# A nanobody against a bacterial antibiotic biosynthesis monooxygenase

The target monooxygenase: MTGRRPVLAGLALAMLGGPAFAKEIGRVEELFPTYGLIGKMKAKPGMGPALVKILTAGAGEMPGCMAYLVAHEAKDPDAIWITELWDSKESHAASLKLPSVQEAIAKGRPMIAGFELSVETVPVIDTARN

The starting nanobody: QWQLVESGGGLVQAGGSLRLSCTASGFTFSKVDVGWYRQTAGNEREWVAFIPTDSNTIYADSVKGRFTISRDNAKNTVYLQMNSLKPEDTAVYYCAAWGEDIFAKDHWGQGTPVTVSS

Folding the sequences together gives this model.
């Protein structure tokens, strides 16, 4: 078995000169989020900071996650907002099976009073990276 | 109505074993996530082990290799096999379950006390 792959017909777009390969990659759906979530949970009184620490412990190892933003509500540290962007809904569903994610949920569950908001979104534009 | 009943706690010497059981009624364990927790006086409940609906088990670092969580759907029961017990494992052990409705109340058993003597 060689370490070289045969030339594929898909390279025709890369052969159109200049950044055609980069533009094709930019048109591939895995480079732009297709699925978003915005949620709010309420921690039990005084447990917001500890809960945030648990929720952020596993955040760097979620395949397909393009953003995972955890914040305290400015006037209530026990109100916790989570904003997520994913390359697909399937990647988000798969993340719920990750041991690191399941561990965070299991550790955090006794600190959660409830979930106040959960909204699926369809991302349109990411101007924060311009 | 959801009910969870733990059993199997008691007094055991260090190095010994116990098997805890959590039997559910009013719902089917195969469709919910189940965890074991423990609590010592004056402390927050500590997660011990977790068995999700797909049965891919996970454990707290303090119990890995000593404790095993398992599910018997035919008996609507979840077990915690506790081996090589240490005095620091002394606690009240609780099972807990959650339904698909994230905003539904947590369901907890009454707890079963475990004492490990040195």
């Amino acid at each position: 078995m060689t370490g070289r792959r045969p030339v594929l017909a898909g390279l025709a777009l890369a052969m159109l000169g200049g950044p055609a390969f980069a533009k094709e990659i930019g048109r591939v759906e895995e480079l732009f989020p297709t699925y978003g979530l915005i949620g709010k949970m309420k921690a039990k009184p005084g447990m917001g900071p500890a809960l945030v620490k648990i929720l952020t412990a596993g955040a760097g190892e979620m395949p397909g996650c393009m953003a995972y933003l955890v914040a305290h509500e400015a006037k209530d540290p026990d109100a916790i907002w989570i904003t997520e962007l994913w390359d697909s809904k399937e990647s988000h569903a798969a993340s719920l099976k990750l041991p690191s994610v399941q561990e965070a949920i299991a550790k955090g569950r006794p600190m959660i009073a409830g979930f106040e908001l959960s909204v699926e979104t369809v991302p349109v534009i990411d101007t924060a990276r311009n | 109505q959801w009910q969870l009943v733990e059993s199997g706690g008691g007094l055991v010497q260090a190095g010994g074993s116990l098997r805890l059981s959590c039997t559910a009624s009013g719902f089917t364990f195969s469709k919910v996530d189940v965890g074991w927790y423990r609590q010592t006086a004056g402390n927050e409940r500590e997660w011990v082990a977790f068995i999700p609906t797909d049965s891919n088990t996970i454990y707290a670092d303090s119990v890995k290799g000593r404790f095993t969580i398992s599910r018997d759907n035919a008996k609507n029961t979840v077990y915690l096999q506790m081996n090589s017990l240490k005095p620091e494992d002394t606690a009240v052990y609780y099972c807990a379950a959650w339904g698909e409705d994230i905003f539904a109340k947590d369901h907890w058993g009454q707890g079963t006390p475990v004492t490990v003597s040195s």

At the outset, the binder's framework and second binding loop, CDR2, lie against a helical stretch of the target from Gln102 to Pro110. Its third loop, CDR3, touches target Arg109 and the strand residue Phe115.

All structures and effects on binding described here come from computational prediction, not from experiment. Numbering is sequential along each chain rather than by an antibody scheme. Each mutant is compared with the baseline, the best design so far.

## CDR2 and the helical face

The first mutant has aspartate in place of Ile58 and methionine in place of Phe103. The isoleucine rests on target Gln102 and Glu103, the phenylalanine on target Phe115. Predicted binding is greatly reduced, and no reliable pose emerges. Repulsion between aspartate and target Glu103 may contribute.

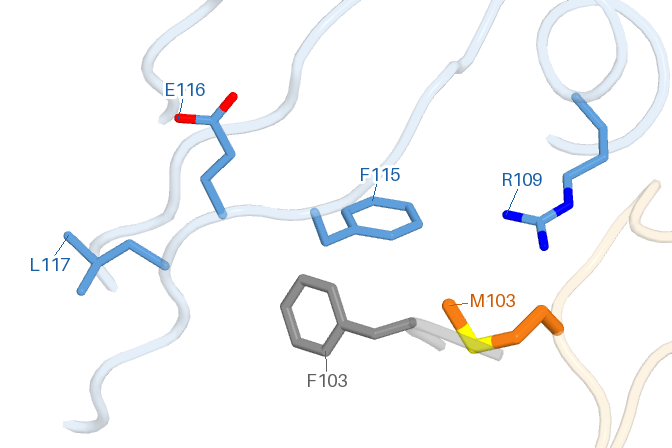
Methionine in place of Phe103 is overlaid on the baseline pose near target Arg109 and Phe115, with the old side chain gray, the new orange and target residues blue. In every panel, a dashed line is a polar contact in that particular model; the description keeps to bonds found in a majority of the models.

Next come serine in place of Thr53, which has no steady contact, and asparagine in place of Ile58, beside target Gln102 and Glu103. The mutant ranks worse and cannot be placed with confidence. Lost nonpolar contact at position 58 is a plausible cause.

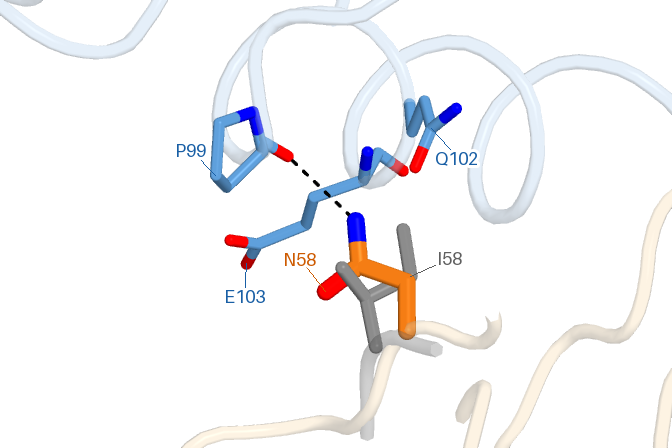
Asparagine in place of Ile58 is shown with target Pro99, Gln102 and Glu103.

Valine in place of the same Ile58 is paired with glutamine in place of Asn56, which grazes target Gln102. Predicted binding is essentially unchanged, and the baseline stays. Both new residues meet target Pro99, and valine keeps target Gln102, suggesting that a smaller nonpolar group suffices.

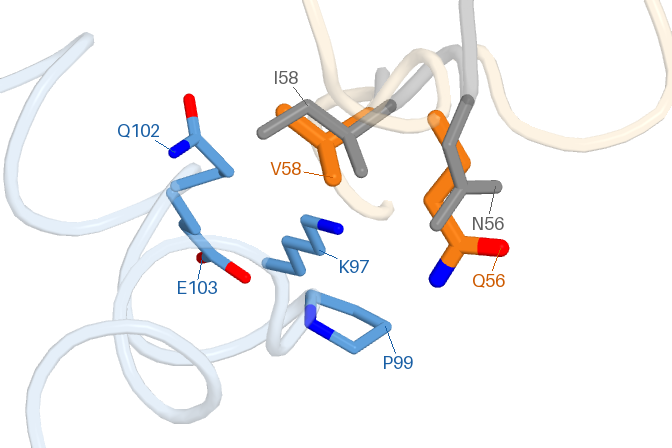
Valine in place of Ile58 and glutamine in place of Asn56 appear near target Pro99 and Gln102.

Asparagine in place of Ile58 returns with phenylalanine in place of Trp98, which lies on target Arg109, and glutamate in place of Asp106, which has no steady partner. This is a far poorer predicted binder. Without a dependable pose, the three effects cannot be separated.

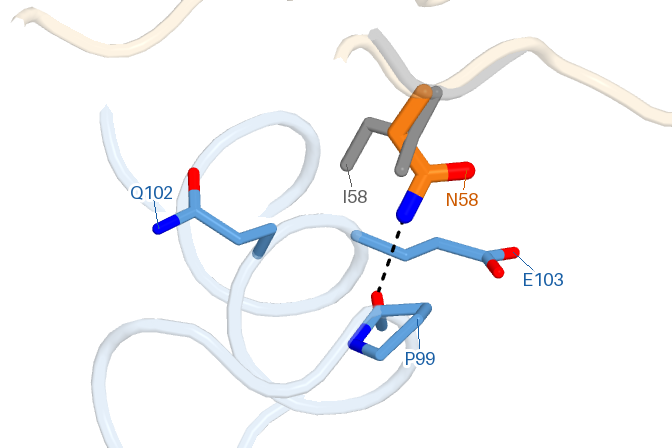
Target Pro99, Gln102 and Glu103 are drawn beside asparagine in place of Ile58.

## CDR3 and target Phe115

Phenylalanine in place of Trp98, on target Arg109, now accompanies phenylalanine in place of Ile102, on target Phe115. The pair is predicted to be harmless but is not kept. Binder Phe98 still meets the arginine, while binder residues 102 and 103 both leave target Phe115, so those contacts may be worth little in this pose.

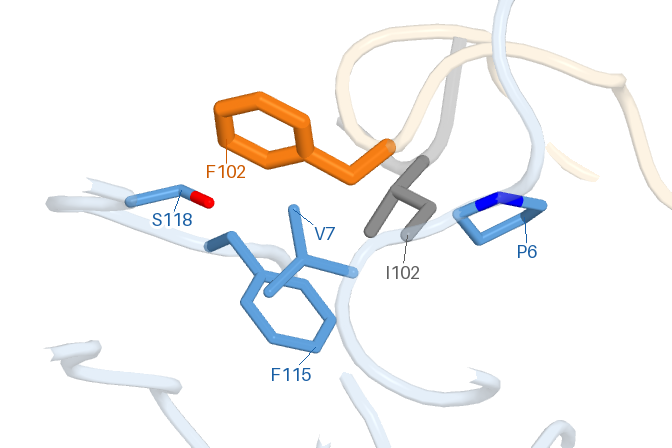
Phenylalanine in place of Ile102 is shown near target Phe115 and Ser118, with the old binder overlaid on the new pose.

Aspartate in place of Ala104 and tryptophan in place of Asp106 alter binder residues that lack steady contacts. The mutant ranks far worse and has no trustworthy pose. The contacts do not explain why.

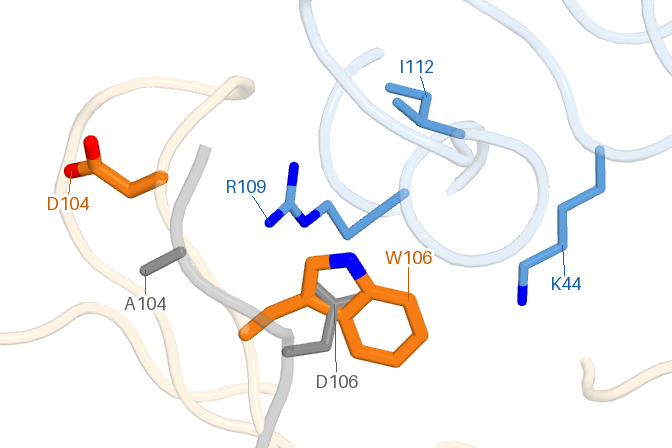
Aspartate in place of Ala104 and tryptophan in place of Asp106 are overlaid on the baseline pose near target Lys44 and Arg109.

Tryptophan in place of Asp106 is then combined with histidine in place of Phe103, a partner of target Phe115. Predicted binding falls sharply, leaving the pose uncertain. The bulky tryptophan, shared with the preceding mutant, may disturb CDR3, though the more polar histidine could also matter.

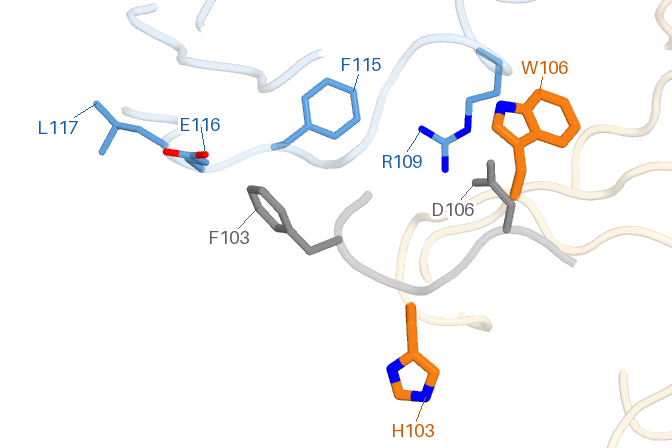
Histidine in place of Phe103 and tryptophan in place of Asp106 are overlaid on the baseline pose near target Arg109 and Phe115.

Another mutant carries asparagine in place of Ile58, on the helical face, and methionine in place of Phe103, on target Phe115. It is predicted to bind worse, again without a reliable pose. The first mutant differs only by aspartate at 58 and loses more, consistent with an added penalty for negative charge there.

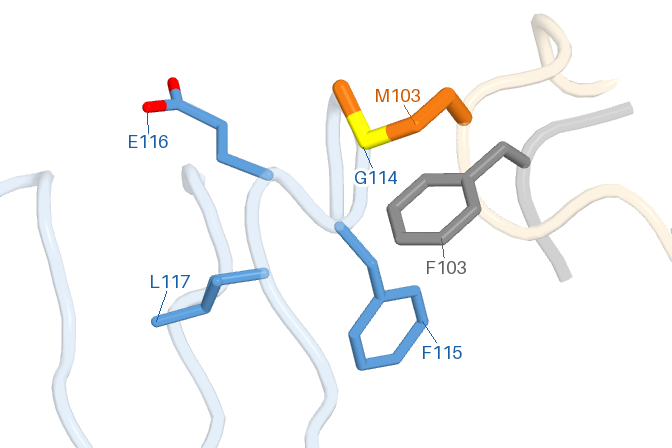
Methionine in place of Phe103 appears beside target Gly114 to Leu117.

## The CDR3 tip and target Arg109

Glycine in place of Asp101, which has no steady contact, comes with tryptophan in place of Ile102, which touches target Phe115. Predicted binding is greatly improved, and this becomes the baseline. The pose shifts: the tryptophan enters a largely nonpolar pocket of target Met41, Ile54, Leu55, Ala104, Ile105, Gly108 and Ile112, and the glycine backbone hydrogen-bonds to target Arg109. Glycine's flexibility may let the loop reach inward, although neither mutation is tested alone.

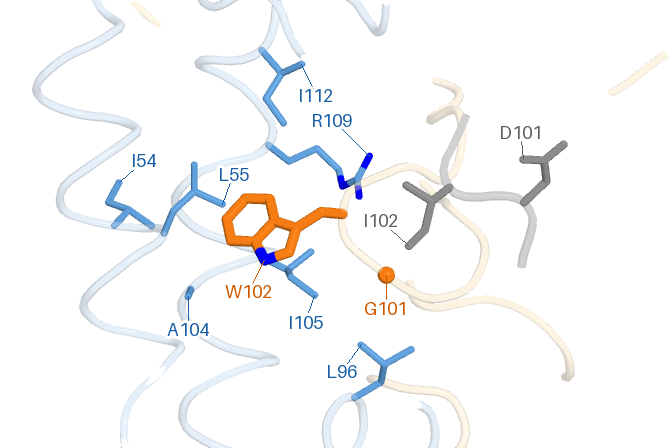
Glycine in place of Asp101 and tryptophan in place of Ile102 are shown with target Leu55, Ile105 and Arg109, the old binder overlaid on the new pose.

Phenylalanine in place of the pocket-filling Trp102 is joined by serine in place of Ala104 and glutamate in place of Asp106. The alanine and aspartate hold target Arg109 by a backbone hydrogen bond and a salt bridge, respectively. The combination is predicted to be very harmful. Phenylalanine lies outside the pocket on target Phe115, serine only brushes the arginine, and glutamate pairs with target Lys44. Vacating the pocket probably accounts for much of the loss.

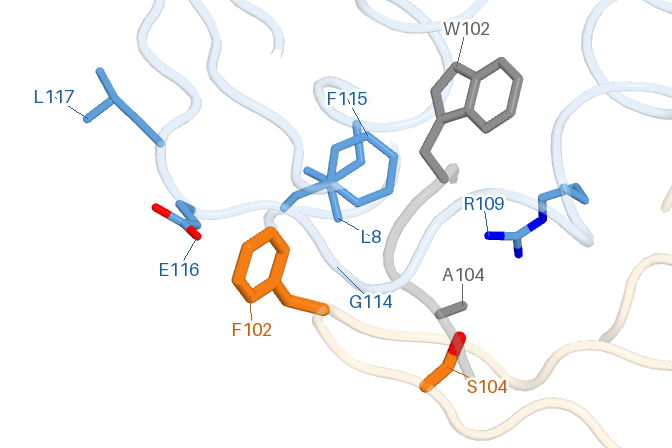
Phenylalanine in place of Trp102 and serine in place of Ala104 appear near target Arg109 and Phe115, the old binder overlaid on the new pose.

Serine in place of Ala104 recurs with phenylalanine in place of Trp98, which touches target Ile105, Ala106 and Arg109, and leucine in place of Ile58, now on target Pro99 and Glu103. This mutant ranks better and is carried forward. Leucine meets target Gln102 and Glu103, and phenylalanine keeps only the arginine. Serine adds a side-chain hydrogen bond to that arginine, one possible source of the gain.

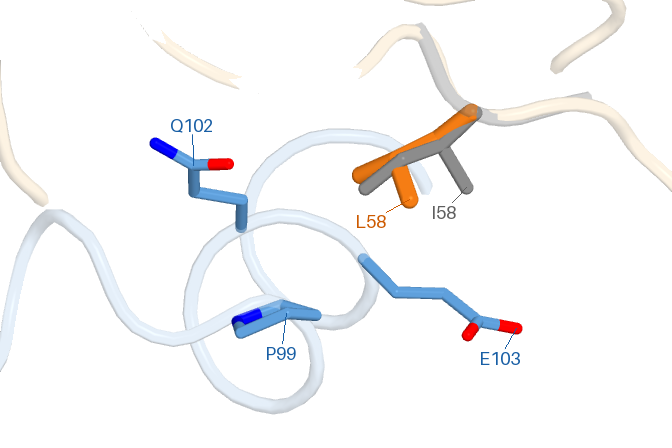
Leucine in place of Ile58 is shown with target Pro99, Gln102 and Glu103.

Isoleucine in place of Trp102 changes the pocket residue, while methionine in place of Phe103 removes a ring lying across target Gly39, Lys40, Met41, Ile82, Phe115 and Ser118. The result is a poorer predicted binder. Isoleucine reaches only target Ile105 and Ile112, and methionine only target Gly39, Met41 and Phe115, suggesting a looser fit.

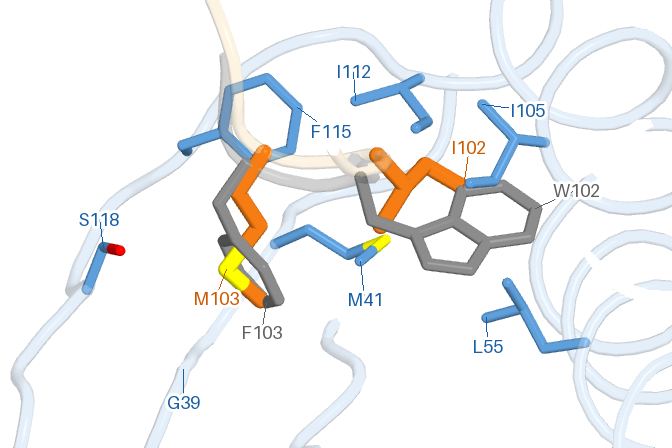
Isoleucine in place of Trp102 and methionine in place of Phe103 appear with target Met41, Ile105 and Phe115.

## CDR2 and CDR3 together

Glycine in place of Pro52, which touches target Gln102, comes with threonine in place of Ser55, which has no steady partner, and proline in place of Phe98, on target Arg109. Predicted binding is much reduced. Glycine loses the glutamine; proline still meets the arginine, but binder Ser104 loses its side-chain bond to it. Altered backbone flexibility may unsettle both loops.

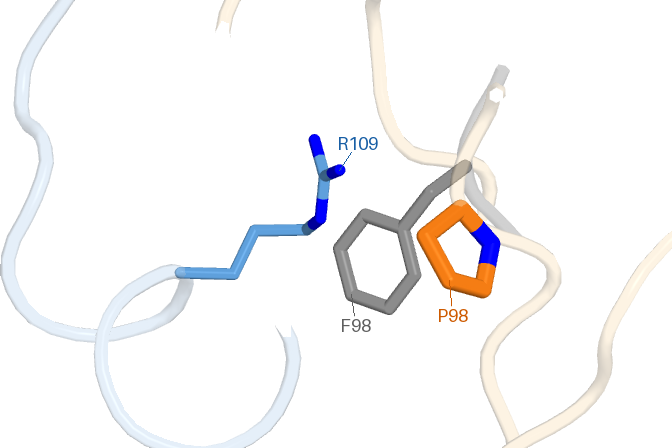
Proline in place of Phe98 is drawn beside target Arg109.

Aspartate in place of Pro52, at target Gln102, is paired with isoleucine in place of Trp102, in the pocket. The mutant is predicted to bind better and becomes the baseline. Aspartate forms a salt bridge with target Lys97 and a hydrogen bond with target Gln102, while isoleucine reaches target Met41, Leu55, Ile105 and Ile112. The polar bonds probably help, and isoleucine appears adequate in this setting, with binder Phe103 intact.

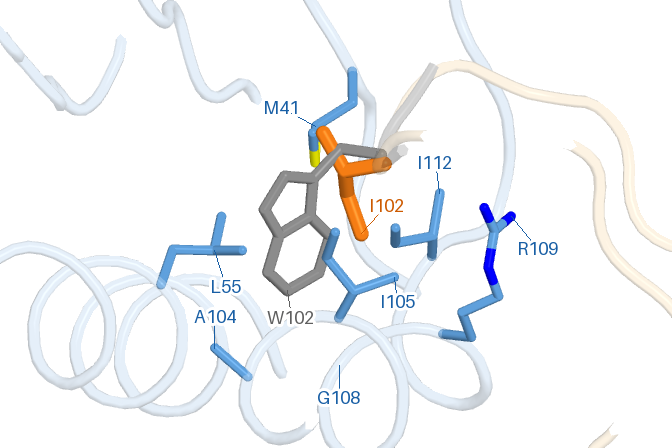
Isoleucine in place of Trp102 is shown among target Met41, Leu55, Ile105 and Ile112.

Tryptophan in place of Ile102, in the pocket, accompanies asparagine in place of Leu58, which covers target Pro99, Gln102 and Glu103. This mutant ranks far worse. Tryptophan refills the pocket, but asparagine trades packing for a hydrogen bond to the target Pro99 backbone, and binder Glu44 loses its salt bridge to target Lys44. Every mutant with Asn58 ranks lower, making it the likelier cause.

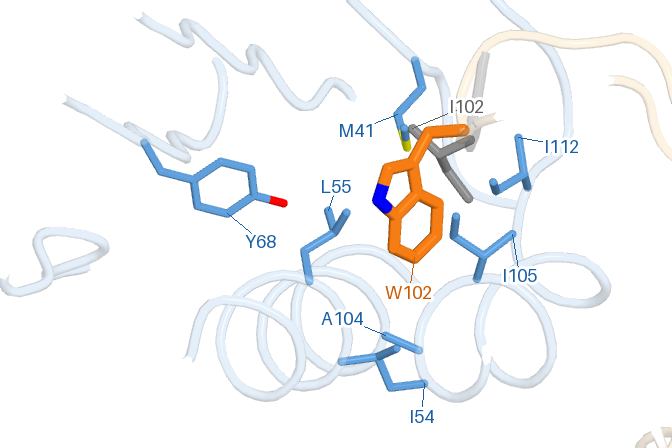
Tryptophan in place of Ile102 appears among target Met41, Leu55, Ile105 and Ile112.

Glutamine is put in place of both Ser104, which hydrogen-bonds to target Arg109, and Asp106, which skims it. Predicted binding is about the same, and the baseline stands. Binder Gln104 gives up the bonds while binder Gln106 forms new ones to the arginine, an apparently even exchange.

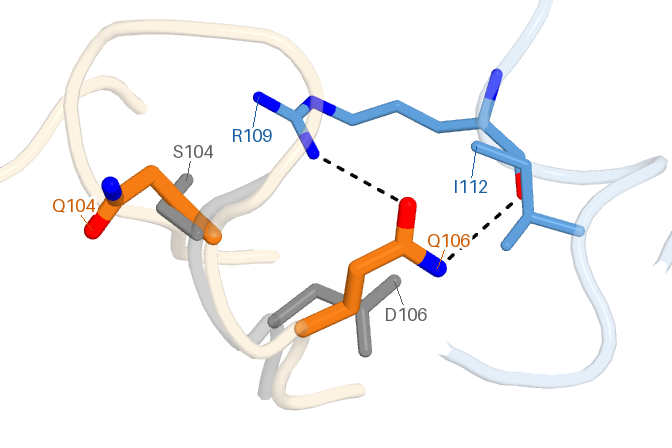
Glutamines in place of Ser104 and Asp106 are shown with target Arg109 and Ile112.

## The whole interface

The best design carries Asp52, Leu58, Phe98, Gly101 and Ser104, and is a far better predicted binder than the start.

Its sequence: QWQLVESGGGLVQAGGSLRLSCTASGFTFSKVDVGWYRQTAGNEREWVAFIDTDSNTLYADSVKGRFTISRDNAKNTVYLQMNSLKPEDTAVYYCAAFGEGIFSKDHWGQGTPVTVSS

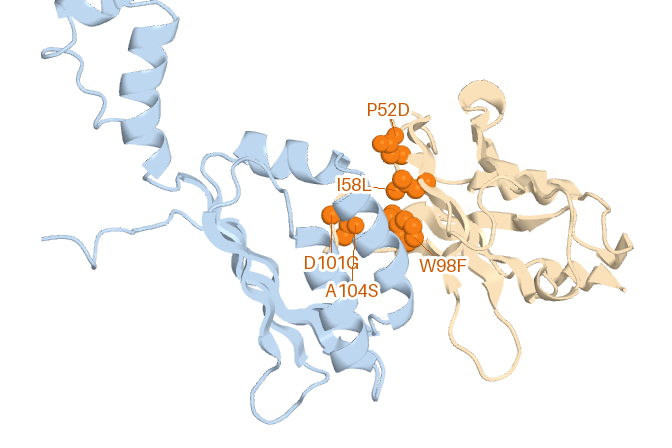
The final complex shows the target in pale blue, the binder in pale orange and side chains that differ from the start as orange spheres.

The predictions favor a hydrophobic CDR3 tip: isoleucine or tryptophan at 102 in the pocket by target Met41 and Leu55, and phenylalanine at 103 across the target's strands. The pocket is reached only in designs with binder Gly101. Target Arg109 is best met by that glycine's backbone, an aromatic ring at 98 and a hydrogen-bonding side chain such as binder Ser104.

Along the helical face, the favored binder has an aliphatic residue at 58 and acidic residues at 52, 54 and 100 around target Lys97. Framework Tyr37 and Trp47 cover target Ala106, and framework Glu44 pairs with target Lys44.

The predictions disfavor asparagine or aspartate at binder position 58, methionine or histidine at 103, and tryptophan at 106, with thinner evidence against glycine at 52, proline at 98 and phenylalanine at 102. Because the mutations come in groups, each of these preferences remains an inference.